The site on this bacterial solute-binding protein family 5 domain-containing protein posed a mixed chemical problem. Its helices, strands and loops carried many acidic side chains alongside methionines, a tryptophan and a histidine. An antibody Fv had to cover the nonpolar groups while compensating the polar ones for the water they lost.

Target sequence: MVRDGLVFKDEDGQVIFNQYSFCELVKHLLVELVGISYEEASQTVERSPLAAPVSNVMGVAVFSHDLPYYWAMFFYYGNGYWWEKGIPAQPEDMDAYEALEKKIMEEFDLKEPFEWE

Starting Fv: VH: EVQLVQSGAEVKKPGSSVKVSCKASGYRFRLSSFHWVRQAPGQGLEWIGEIIPVYDKGNYNQKFKDRATLTVDKSTSTAYMELSSLRSEDTAVYYCAREDPKIRRYKLLAIWGQGTLVTVSS VL: DIQMTQSPSSVSASVGDRVTITCKASQGIYKYFAWYQQKPGKSPKLLIYASNKLASGVPSRFSDSGSGTDFTLTISSLQPEDFATYFCQQVNELPFTFGGGTKVEIK

Backbone model:
């Protein structure tokens, strides 16, 4: 069961992981960028490690390192999606992509996925 | 603020190896890659590779793949670049650089070390 | 690998002049590019990226433009502190590659 407000600490600091918001952002990116139903996007995300329990800062840092776009494409199309399937490795228009992220987050009242301290 | 401090200049013989260090100060050592770039005297910039601390994995320019090893030591917040089988054309200033976490979506080299001159001569 | 062809290799200009530097990528890179300034004996400094996104502390006289393969850096009114070598870089795909550089000299 994913939820927001998960707090993890280590020697280097703290992160608040809003895992529900992160998963919802990825689901809605799949809907918008791939054009699949929310139900199919939900199945994709919920079967993935994105929806698995996270136990430490390192597990959060892994998800934080790459864009939600990367995780959406990785779990839908598979590893190496850019050379195997010809899906752009990065968003073709980063400004439009960032606007899309913000639109989704506003529309669905999502929190920032990662709050680092 | 994030700062990158590199080890001092080195003089090496052909066929030997060099290991350059890059110590980061500031928070969030784990959030972005360390990149390595070199500049031969009077020449342009050449990307050697990156080490991604969260994955403990390097991506290498194929030109250097067989000779370069990029590592990190998380306990000391230090990245290392080792280059083996040195040749005279490896004489260059070697830079470490990092993405700024606030703008890393573009993978840009926002923070640079001071550079380490490596001279390879017989 | 994506080749970045930068021109001119050098330019000599007076304070107040408009200076334009161009960079051409061997294949489309969208807006995944950046410009760096390097002064003698110093590390490169990120200047501007992805069409007019200025790095922190960079004055507004610097602008860039382009998408696809043709990119420009413009200094609208050259200042004495702008004497430097400028490099473009693509960050569309690995390995990241740089242009050959443009040395800007103040007359």
């Amino acid at each position: 069961m994913v939820r927001d407000g998960l707090v993890f600490k280590d020697e280097d600091g703290q992160v608040i992981f809003n895992q529900y918001s992160f998963c919802e952002l990825v689901k809605h990116l799949l809907v918008e960028l791939v054009g699949i139903s929310y139900e199919e996007a939900s199945q994709t995300v919920e079967r993935s490690p994105l929806a698995a329990p996270v136990s430490n800062v390192m597990g959060v840092a892994v998800f934080s390192h790459d864009l939600p776009y990367y995780w959406a494409m990785f779990f839908y199309y598979g590893n190496g999606y850019w050379w195997e399937k010809g899906i752009p490795a990065q968003p073709e228009d980063m400004d439009a992509y960032e606007a899309l992220e913000k639109k989704i987050m506003e529309e669905f009242d999502l929190k920032e996925p990662f709050e680092w301290e | 603020e994030v700062q990158l401090v590199q080890s001092g200049a080195e003089v090496k013989k052909p066929g030997s190896s060099v290991k350059v260090s890059c110590k980061a100060s500031g928070y969030r050592f784990r959030l972005s890659s360390f990149h390595w770039v070199r500049q031969a005297p009077g020449q342009g910039l050449e990307w050697i590779g990156e080490i991604i601390p969260v994955y403990d994995k390097g991506n290498y320019n194929q030109k250097f793949k067989d000779r370069a090893t990029l590592t990190v030591d998380k306990s000391t917040s230090t990245a290392y670049m080792e280059l083996s089988s040195l040749r005279s054309e490896d004489t260059a200033v070697y830079y470490c650089a990092r993405e700024d976490p606030k703008i890393r979506r573009y993978k840009l080299l926002a923070i640079w070390g001071q550079g380490t001159l490596v001279t390879v001569s017989s | 690998d994506i080749q970045m062809t930068q021109s001119p290799s050098s330019v000599s200009a007076s304070v107040g002049d408009r200076v334009t530097i161009t960079c051409k990528a061997s294949q489309g890179i969208y807006k995944y590019f950046a410009w760096y300034q390097q002064k003698p004996g110093k590390s490169p400094k990120l200047l501007i990226y992805a069409s007019n996104k200025l790095a922190s502390g960079v004055p507004s006289r610097f602008s860039d433009s382009g998408s696809g393969t043709d990119f420009t850096l413009t200094i609208s009114s050259l200042q004495p502190e702008d004497f430097a070598t400028y490099f473009c870089q693509q960050v569309n795909e690995l390995p990241f590659t740089f242009g050959g550089g443009t040395k800007v000299e103040i007359k």

All structures and binding effects here were computed, and only experiments could confirm them. The prefixes H: and L: mark the antibody's heavy and light chains, and unprefixed residues belong to the target. Numbering runs sequentially along each chain, without an antibody scheme. Each variant was compared with the working design, the best one up to that point.

The first variant, L:Y32L, replaced a CDR-L1 tyrosine that lay against Gln90, Pro91 and Met94 and hydrogen-bonded to the Pro91 backbone. Predicted binding was sharply reduced, and the tyrosine stayed. The variant could not be placed reliably on the target, so the cause was uncertain, although leucine lacked both the ring and the hydroxyl that had made those contacts.

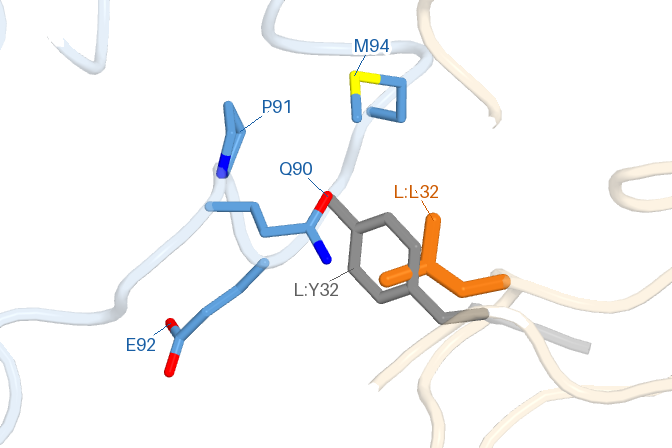
L:Y32L with the old side chain in gray, the new one in orange, and target residues Gln90, Pro91, Glu92 and Met94 in blue. Here and below, any dashes link polar atoms that lie close in one sampled model; the text follows the consensus of the predictions, so the two can differ.

In CDR-H1, H:S33D changed a serine that only grazed His65. This variant came out ahead in the prediction and became the working design. The aspartate rested against His65 and hydrogen-bonded to it, while H:Arg28 gained contacts with Gly13 and the Glu117 backbone. A slightly longer side chain ending in a carboxylate probably made a better partner for the imidazole ring.

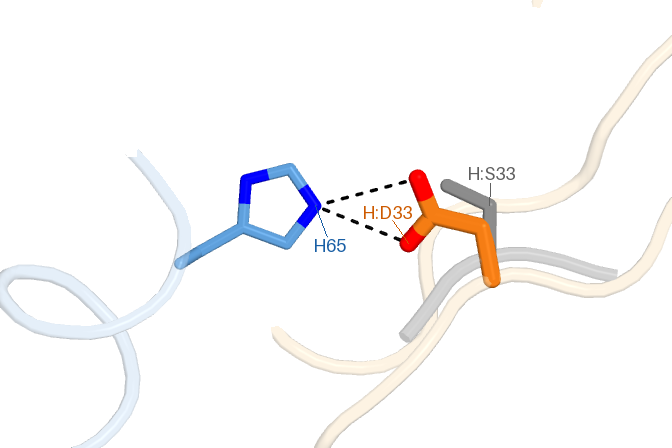
H:S33D beside the target's His65.

L:V91T altered a CDR-L3 valine whose backbone hydrogen-bonded to Gln90. Predicted binding was essentially unchanged, and valine was retained. Threonine scarcely reached Gln90, but H:Tyr106 gained a hydrogen bond to Asp95, which may have offset the loss.

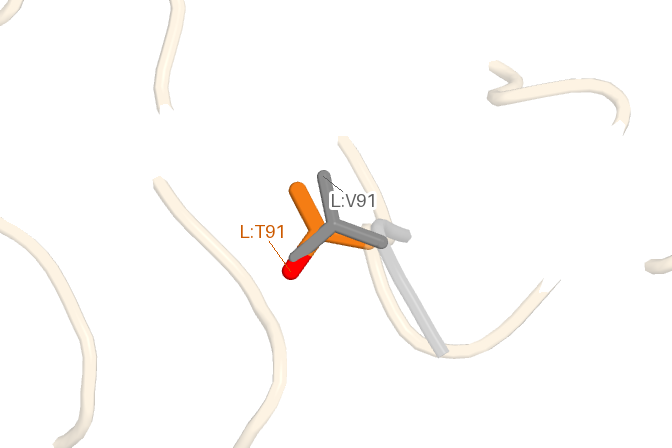
L:V91T, with no target residue near enough to be drawn.

H:L31W enlarged a CDR-H1 leucine that leaned on Trp116. The change was predicted to be harmless but no help, and was not kept. Tryptophan lay against Val57, Met58 and Ala61 instead, and H:Tyr27 reached Asp12. However, H:Arg28 lost its Asp10 salt bridge and Gly13 contact, and H:Arg30 left Met58, suggesting a roughly even trade.

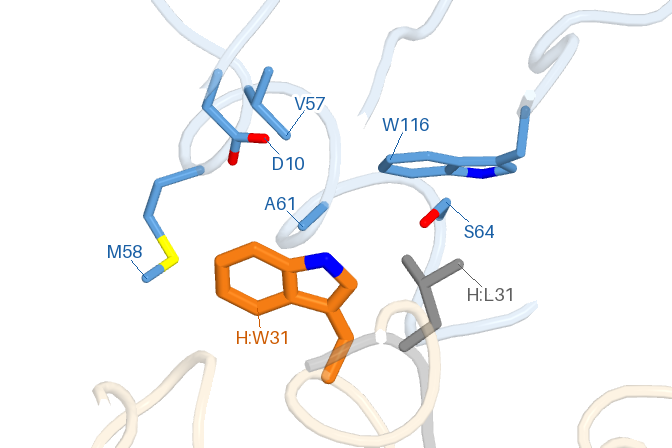
H:L31W among Asp10, Val57, Met58, Ala61 and Trp116.

Next, H:D33Y put an aromatic ring in place of the aspartate bonded to His65. Computed binding went down steeply, so aspartate remained. Tyrosine only brushed His65 and Asp66, and losses elsewhere included the hydrogen bond from H:Tyr55 to Asp66 and the salt bridge from H:Arg28 to Asp10. The position seemed to suit a compact hydrogen-bond acceptor.

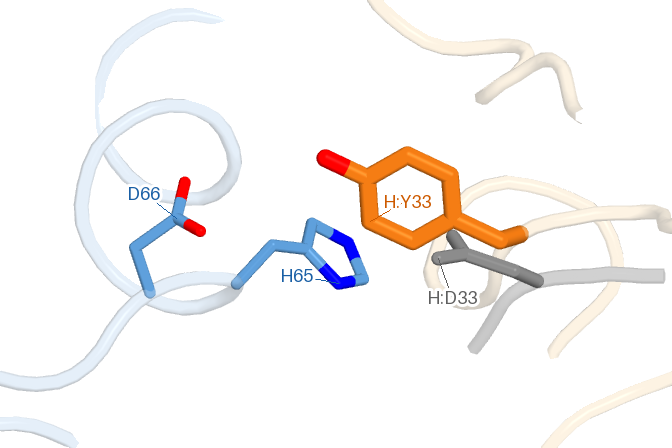
H:D33Y near His65 and Asp66.

In CDR-H2, H:V54F replaced a valine nestled against Met58, Ala61 and His65 on a target helix. The variant was far inferior by the score and was set aside. Phenylalanine kept those partners and added Val62, but H:Tyr55 lost its hold on His65 and Asp66, and H:Arg28 lost its salt bridge. The larger ring may have disturbed the fit around it.

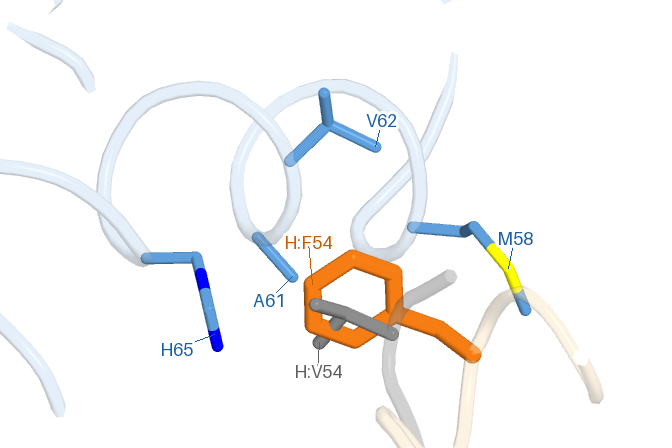
H:V54F with Met58, Ala61, Val62 and His65.

H:Y106W exchanged aromatic residues where CDR-H3 touched Met94. Computed binding stayed about level, and tyrosine was kept. Tryptophan also covered Met94, so either ring apparently served, although H:Arg28 lost contacts with Asp10 and Gly13 and H:Arg105 no longer lay against Glu98.

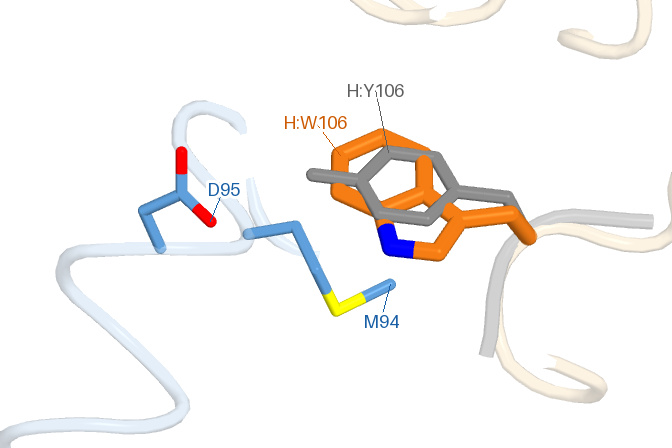
H:Y106W beside Met94 and Asp95.

H:V54Y returned to the valine that contacted Met58, Ala61 and His65. It came out far behind in the prediction, leaving valine in place. Tyrosine touched Met58 and Ala61 but not His65, and H:Arg30 lost Met58. Together with phenylalanine, this suggested that a large ring fitted poorly against this helix face, with or without a hydroxyl.

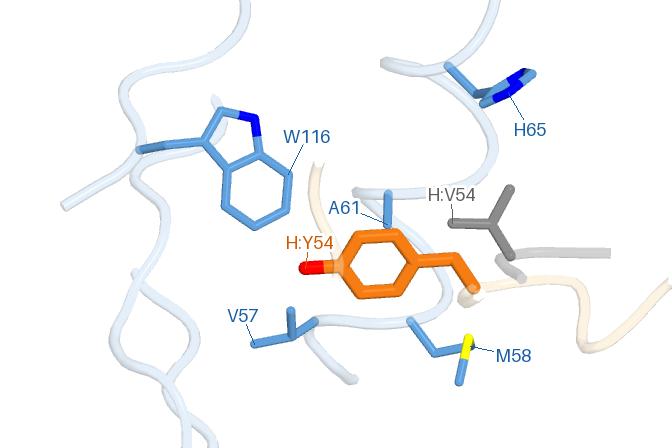
H:V54Y among Val57, Met58, Ala61, His65 and Trp116.

H:R104N shortened a CDR-H3 arginine that hydrogen-bonded to the Ser64 backbone. The prediction hardly moved, and the working design kept arginine. Asparagine made no lasting target contact, implying that the original bond was worth little, perhaps because water could replace it.

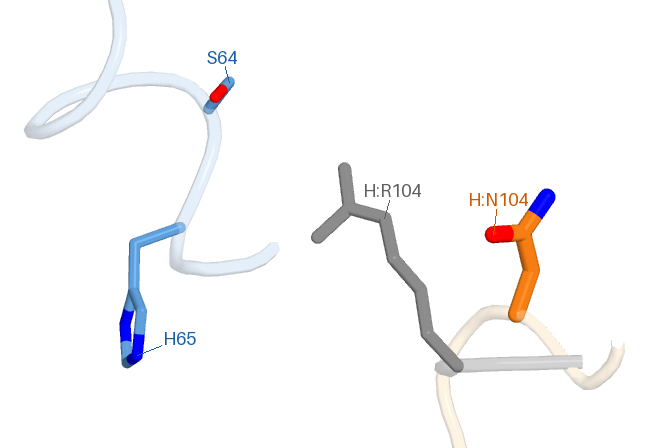
H:R104N near Ser64 and His65.

With H:I52Y, tyrosine replaced a CDR-H2 isoleucine that rested on His65. Predicted binding was reduced, and the change was dropped. Tyrosine touched Ala61 and His65 and hydrogen-bonded to the Ala61 backbone, but H:Val54 lost both of those residues and H:Arg30 lost Met58. The new contacts apparently cost the neighbors more than they added.

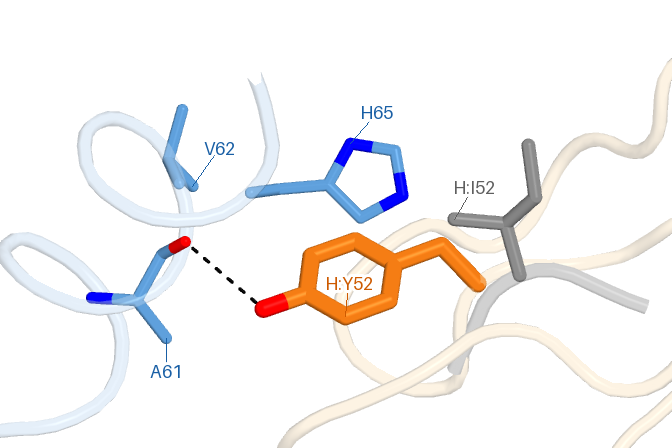
H:I52Y with Ala61, Val62 and His65.

H:L108P changed a CDR-H3 leucine that had no persistent contact with the target. Computed binding went up, and proline joined H:Asp33 in the working design. Proline made no steady contact either, but H:Arg104 now lay against His65 and bonded to its backbone, and H:Tyr106 bonded to Asp95, while L:Val91 lost its bond to Gln90. By restricting the backbone, proline may have favored a loop shape that presented its neighbors better.

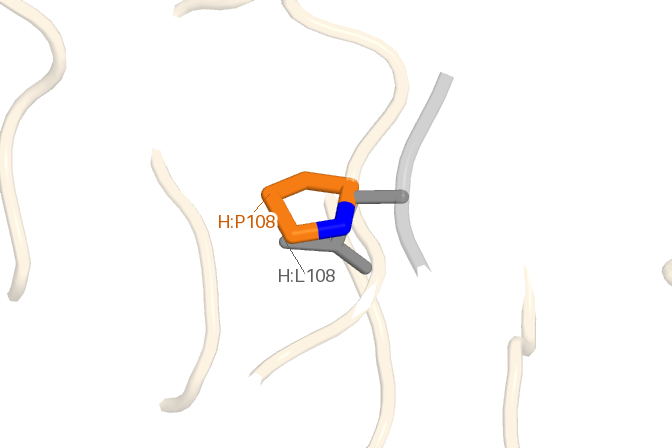
H:L108P, with no target residue close enough to show.

L:Y32F removed just the hydroxyl from the tyrosine that touched Gln90 and Met94 and bonded to the Pro91 backbone. This was predicted to be very harmful, and tyrosine stayed. Phenylalanine preserved the ring contacts, but the Pro91 bond disappeared, as did one from L:Asn92 to Gln90. New contacts from H:Arg30 to Asp12 and H:Arg104 to Ser64 did not compensate. As leucine also lacked the hydroxyl, both variants pointed to that group as an anchor.

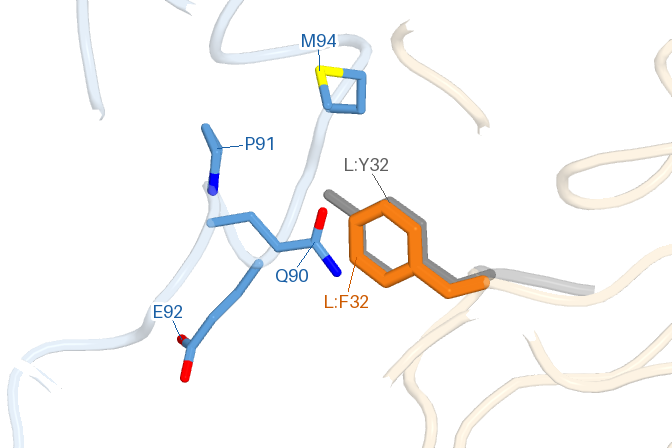
L:Y32F with Gln90, Pro91, Glu92 and Met94.

H:R30I replaced a CDR-H1 arginine that formed salt bridges with Asp10 and Asp12 and touched Met58. The variant was superior by the score and became the working design. Isoleucine gave up the salt bridges and settled against Met58 and Trp116, while H:Arg104 lost its close packing with His65. Burying nonpolar surface probably outweighed the ion pairs, which often contribute little when exposed to water.

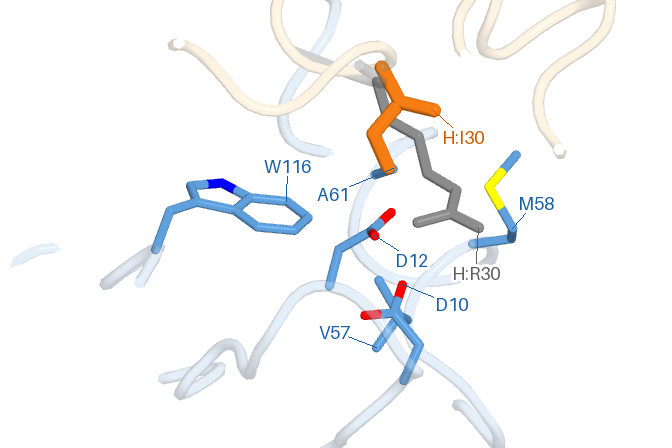
H:R30I among Asp10, Asp12, Met58 and Trp116.

In this new background, H:R104N removed an arginine that now hydrogen-bonded to both the backbone and side chain of His65. Predicted binding was about unchanged, and arginine was retained. Asparagine again found no steady partner, supporting the inference that these bonds added little.

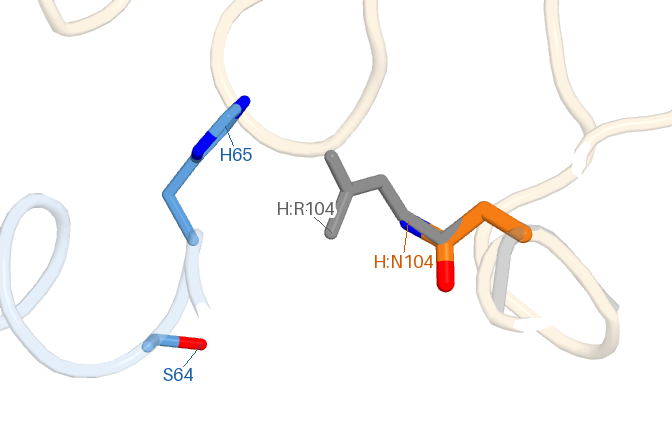
H:R104N beside Ser64 and His65.

The best design overall carried H:S33D + H:L108P + H:R30I. It came out far ahead of the start in the prediction, with a confidently modelled interface.

Final Fv: VH: EVQLVQSGAEVKKPGSSVKVSCKASGYRFILSDFHWVRQAPGQGLEWIGEIIPVYDKGNYNQKFKDRATLTVDKSTSTAYMELSSLRSEDTAVYYCAREDPKIRRYKPLAIWGQGTLVTVSS VL: DIQMTQSPSSVSASVGDRVTITCKASQGIYKYFAWYQQKPGKSPKLLIYASNKLASGVPSRFSDSGSGTDFTLTISSLQPEDFATYFCQQVNELPFTFGGGTKVEIK

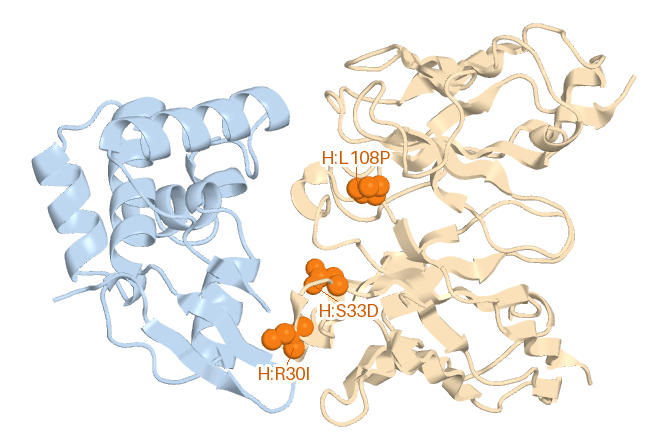
The whole final complex, with the target in pale blue, the binder in pale orange, and side chains that differ from the start as orange spheres.

For this target, the predictions favored a tyrosine at L:32, with its hydroxyl reaching the Pro91 backbone, and a short acceptor, aspartate, at H:33 facing His65. They favored aliphatic side chains at H:52 and H:54 against the helix, a nonpolar one at H:30 against Met58 and Trp116, and proline at H:108, probably for loop shape. H:Arg28, H:Arg105 and L:Lys53 paired with target acids, and H:Tyr55 bonded to Asp66, though none was varied. The substitutions tried at H:31, H:104, H:106 and L:91 were tolerated without gain. The changes to avoid, according to the predictions, were removing the L:Tyr32 hydroxyl and placing bulky aromatic rings at H:33, H:52 or H:54, even where a ring made new contacts of its own.